# Designing a minibinder against a bacterial DUF1573 domain-containing protein

Target sequence: MKKVFWLASIVFIAAVGCNTASTETEEVSTDLVNNPNSASEDNAEDAENLPKIEFEETVIDFGEISQGEKVKQRFRFKNTGKSNLIISNASGSCGCTVPLWPKQPIKPGQEGEIEVVFNSNGKQGRVHNTVTLIANTMPNKTVVALKGDVIVPNK

Starting binder: SERERLMRRYHRRVMRLRPGERREMLRILEEMKRDFGEEFEEMYTELMRMLLRAAQDDEEMLRVLFRFHLLYERMMAQ

The predicted pose of the binder on its target:
């Protein structure tokens, strides 16, 4: 916790400095931006170098299950970007949990997966549950979904 | 402890940074990488996770985090 607090202070100070320095987009000199390259060129380079998450499937239909059963599905993805992918959170809508998701950085070109569990207790009929990943991607949120039907036994 | 003293010194150096002092920030990061070794990457990853959650949909904060991440990646590639 103290280590995280320290690093948060570092990035917080840099964030405040960058927010204040957003007025520094003024080219007062010919520093590294000495050639009058546009800010759009810098933004394009940044976007090109960010991690990108590409799922094999963004929607999985688990078909029909009986109420009370659990569905376990894996969503596989690849980091198709040029820098390490860091997933900060993976959470599901009501009834879904994400017990397994990568906690370590995923290098460019590496694959990963998340494991999603849907508990059908107290559910019935057609369901559509989403899982949201928050990561250092642009955009920072990626959504995948589980769909299917929960059948209530006659008794 | 000696580790806590080291962290406080780095914190103080960061608090003295002015906007646009990216080269000094890189020096601090390189020194931390040297001083904390393998633990440094884990520390960075945990920090980035926390900040990504805190940023939510704040586009300005996200841009800052992405620039910082790219700076970190360039340093680590050397």

All structures and binding changes described here were computed, and none was checked by experiment.

## Helix 4 and its neighbors

The first trial combined D57R and H69K, which were predicted to destabilize the complex severely. D57 had formed a salt bridge with target K141, and H69 had hydrogen-bonded to target N84 and N136. The variant could not be placed reliably, perhaps because arginine would repel K141 and lysine could not reproduce histidine's bonds.

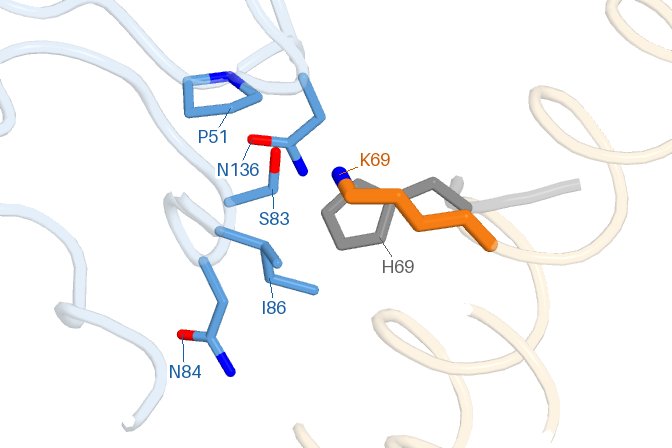
H69K overlaid on the earlier pose near target N84 and N136, with the old side chain gray, the new one orange and target residues blue. Each close-up shows one of several predicted models, with close polar atoms joined by dashes; the text goes by what most predictions agree on, which may be fewer bonds.

L51R with L70F was expected to reduce affinity sharply. Position 51 made no lasting contact either way. L70 had nestled against target D46, N49 and L50, whereas phenylalanine met E45 and N49 and the binder moved, suggesting a poor fit for the ring.

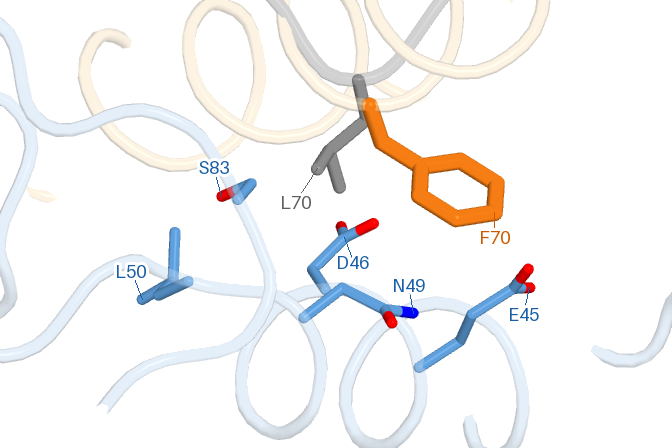
L70F beside target E45, D46, N49 and L50.

A large predicted destabilization followed R9K, L52I and L62V. Position 9 stayed off the interface, I52 added target I86 to leucine's contacts, and V62 traded target N140 for M138. The binder shifted and lost its salt bridge to target K141, which its new contacts apparently could not offset.

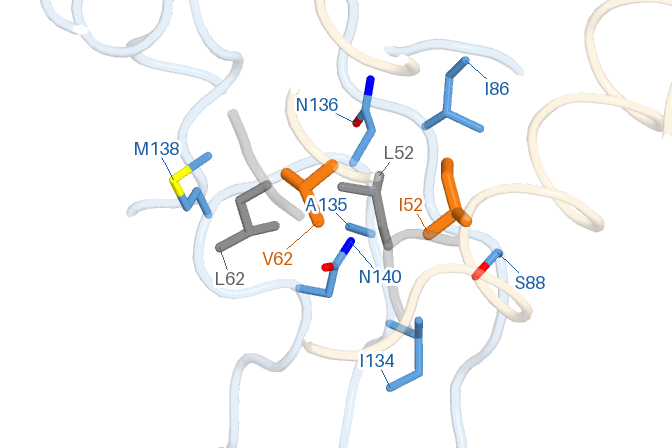
L52I and L62V near target I86, A135, M138 and N140, with the old binder overlaid on the new pose.

M7Y and L70R were expected to reduce affinity. Y7 lost methionine's contact with target W6. R70 gained salt bridges to target E45 and D46 but left L50, and the binder moved. Matching charges may not have compensated for the lost hydrophobic contact.

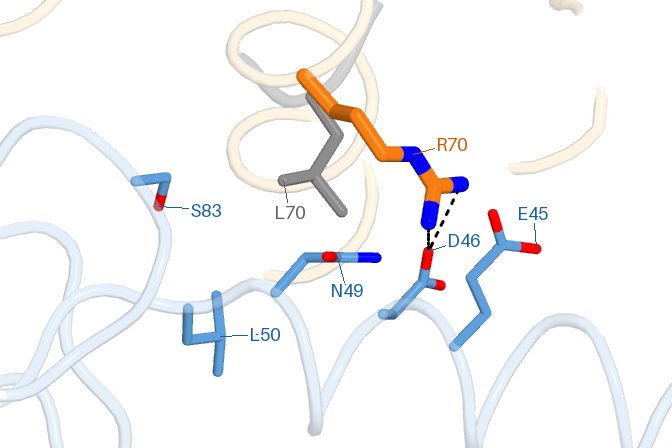
L70R among target E45, D46, N49 and L50.

Together, M7A, M50I and H69R were predicted to destabilize the complex greatly, leaving no dependable binding arrangement. M7 had touched target W6, while M50 had no regular partner. As with lysine earlier, a long cation may have been a poor substitute for H69's compact hydrogen-bonding ring.

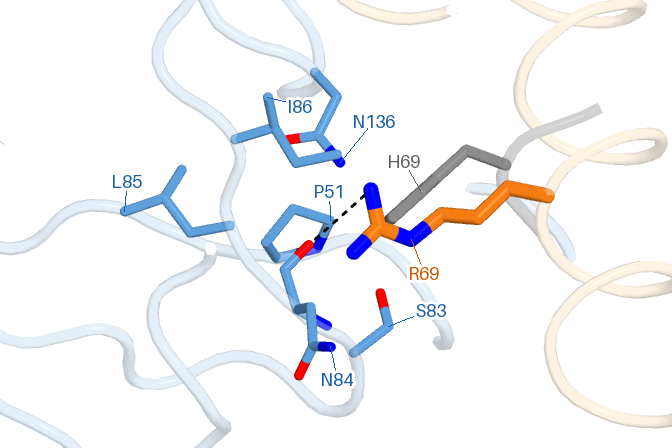
H69R near target N84, I86 and N136.

## Helix 3 and the surrounding positions

For L47W, L52E and E73R, expected affinity fell steeply, and the model found no convincing placement. L47 had made no consistent contact. L52E put a charge where leucine had covered target S88, A135 and N136, while E73R removed a carboxylate that hydrogen-bonded to target N84. Either could have been costly.

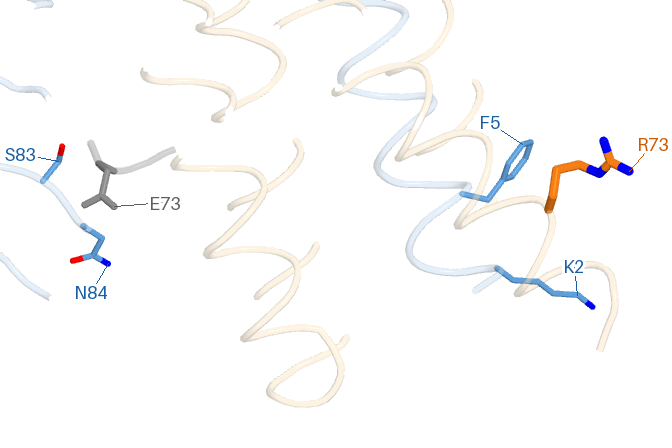
E73R overlaid on the earlier pose beside target S83 and N84.

The next trial, R12K with L62W, was predicted to be strongly destabilizing. Position 12 remained without a partner. W62 kept target N140 and added A135, but the salt bridge from R67 to target D46 disappeared, as did Y44's contact with target I86. The bulky indole may have disturbed the wider fit.

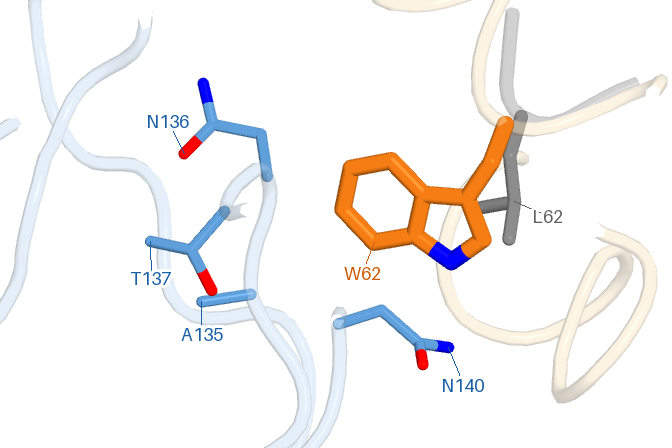
L62W beside target A135 and N140.

H11M and M48Y were expected to reduce affinity substantially. M11 gave up histidine's contact with target S9. Y48 retained target I86 and reached N136, but the binder shifted and Y44 lost I86, possibly because the rigid ring fitted less easily than methionine.

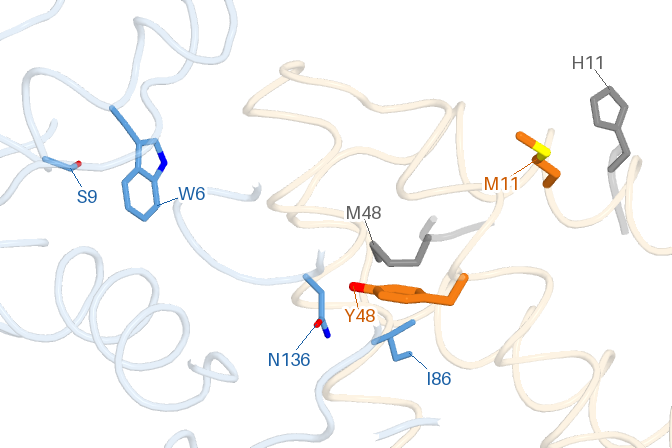
M48Y and H11M with target I86, N136, W6 and S9.

R12F and M43R were predicted to stabilize the complex greatly, and this variant became the working design. Neither position touched the target consistently, before or after. The binder moved, losing contacts with target W6 and C18, so the contacts did not explain the gain.

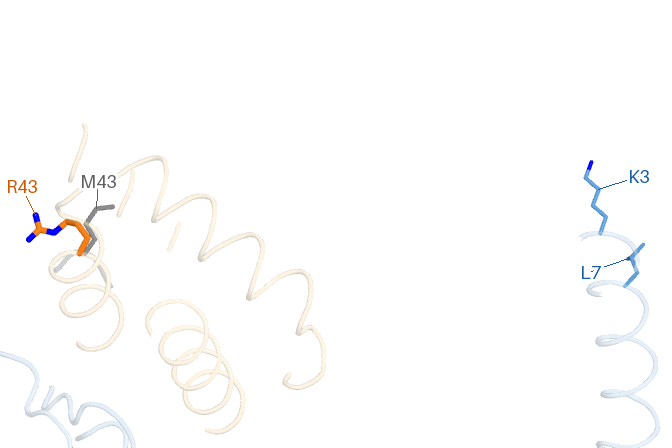
M43R with target K3 and L7.

Adding T45S, R49Q and L52I was expected to reduce affinity markedly. S45 still touched target P105, and I52 kept leucine's partners. Q49 lost target W101 but hydrogen-bonded to the K103 backbone, while Y44 lost target I86. L52I had now appeared in two poor variants, hinting that its branching fitted badly.

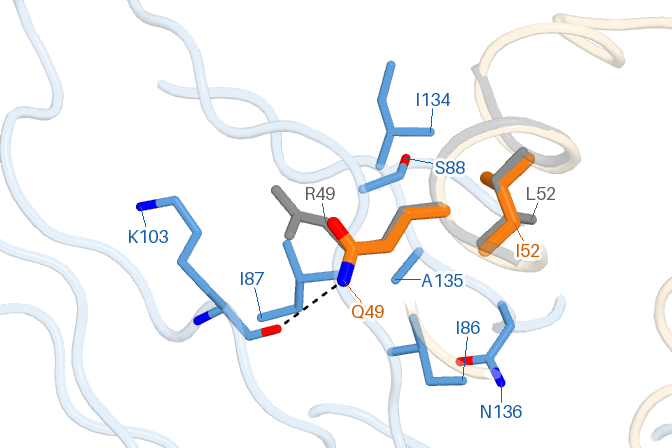
L52I and R49Q near target I86, S88, K103 and A135.

## The faces of helices 3 and 4 and their connecting loop

R53Q, L62V and L70I left predicted affinity about the same, so the working design stood. Q53 exchanged a hydrogen bond to the target's S88 backbone for contact with N89. V62 and I70 preserved the leucines' partners, suggesting that both sites tolerated similar aliphatic side chains.

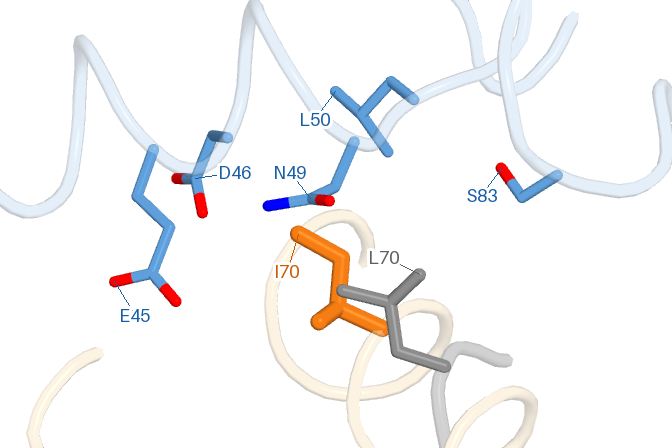
L70I against target D46, N49 and L50.

T45Y with F66W was predicted neither to stabilize nor to destabilize the complex appreciably, and was not kept. Y45 retained target P105, reached I86 and hydrogen-bonded to N84. W66 bonded to the target's T137 backbone but lost N136. The binder shifted and shed other contacts, perhaps cancelling the gains.

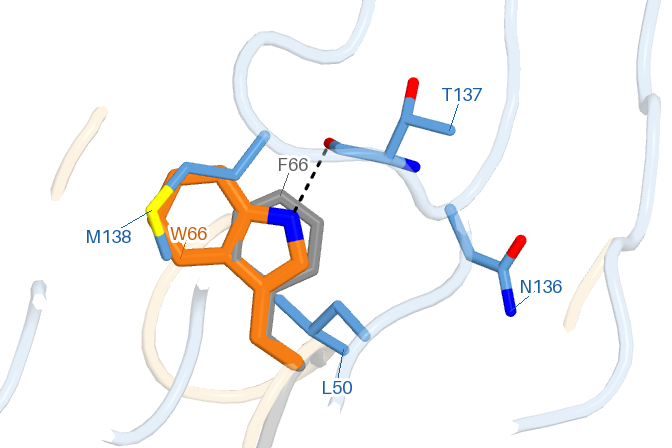
F66W near target L50, T137 and M138, with the old binder overlaid on the new pose.

F12R, R49Q and F66M were expected to enhance affinity, and all three entered the working design. F12R restored the original arginine, still without a target partner. Q49 left target W101 but hydrogen-bonded to the backbones of I87 and K103, a natural role for an amide. Flexible M66 kept target L50, N136 and M138 while releasing T137. Credit could not be divided, especially as R49Q had also appeared in a poor variant.

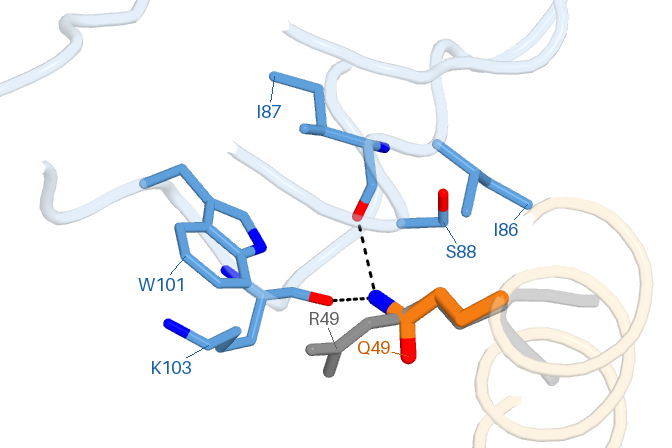
R49Q among target I87, S88, W101 and K103.

Predicted stability dropped sharply with L62E and L70A. E62 still met target N140, but A70 only grazed target D46, abandoning N49 and L50. Alanine was probably too small to fill leucine's place. Q56 also lost its backbone hydrogen bond to target N140.

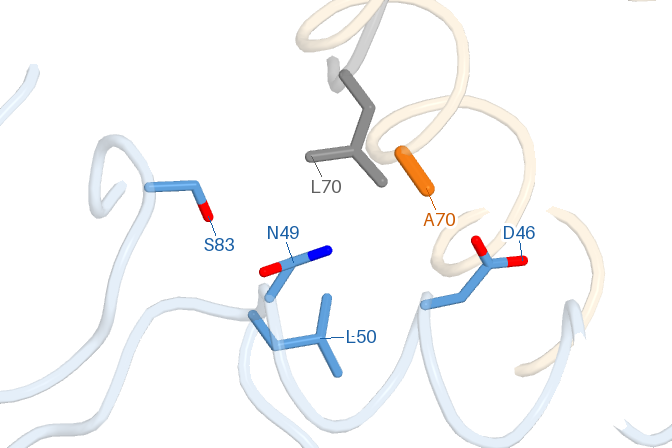
L70A near target D46, N49 and L50.

L52N, Q56G and M66I were predicted to destabilize the complex heavily, and no trustworthy pose emerged. Asparagine made the contact with target A135 more polar, glycine may have loosened the loop that bonded to target N140, and branched isoleucine may have fitted poorly against target L50 and M138.

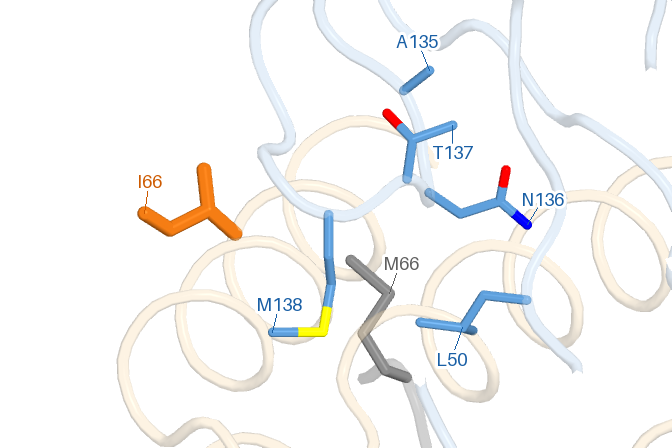
M66I overlaid on the earlier pose near target L50, N136 and M138.

With Q56E and M66L, expected affinity hardly changed, and the working design was retained. E56 kept the backbone bond to target N140, adding contact with I134 and a salt bridge to K141. L66 matched methionine's partners. Y44 lost target I86, which may have offset the additions.

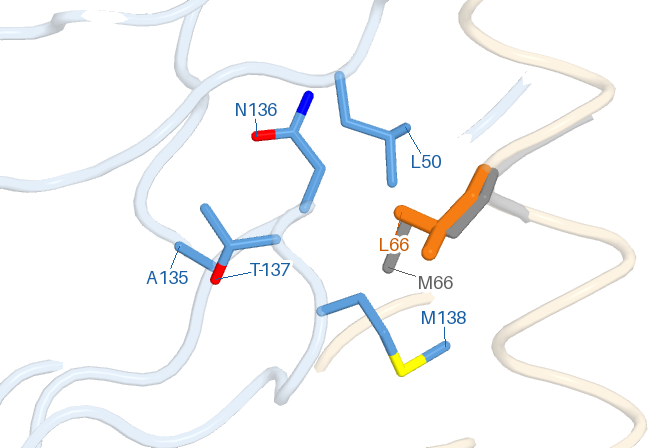
M66L against target L50, N136 and M138.

## What the target wants from a binder

The best design overall carried M43R, R49Q and F66M and was predicted to bind far more strongly than the start.

Final binder: SERERLMRRYHRRVMRLRPGERREMLRILEEMKRDFGEEFEERYTELMQMLLRAAQDDEEMLRVLMRFHLLYERMMAQ

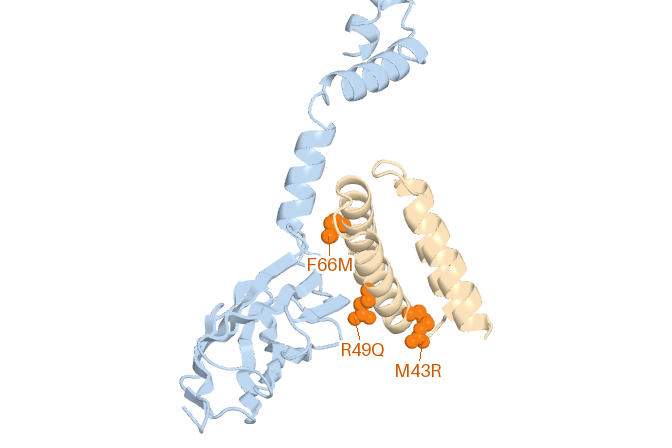
The final complex, with the target pale blue, the binder pale orange and changed side chains as orange spheres.

Because edits were always combined, preferences at single positions remained inferences. The predictions favored a largely hydrophobic center on the binder: Y44 and M48 against target I86, leucine at 52 over target A135, and medium aliphatic residues at 62 and 70. At 66, facing target L50 and M138, methionine featured in the best design, although leucine and aromatics also appeared tolerable.

Around this center, they favored Q49 bonding to the target backbone, H69 and E73 bonding to target N84, and D57 and R67 pairing with target K141 and D46. R43 accompanied the largest gain without any consistent target contact.

The predictions argued against long cations at 57, 69 and 73, polar residues or isoleucine at 52, large rings at 48, 62 and 70, charges at 62 and 70, and alanine at 70. Extra contacts often brought no predicted benefit when existing ones were lost.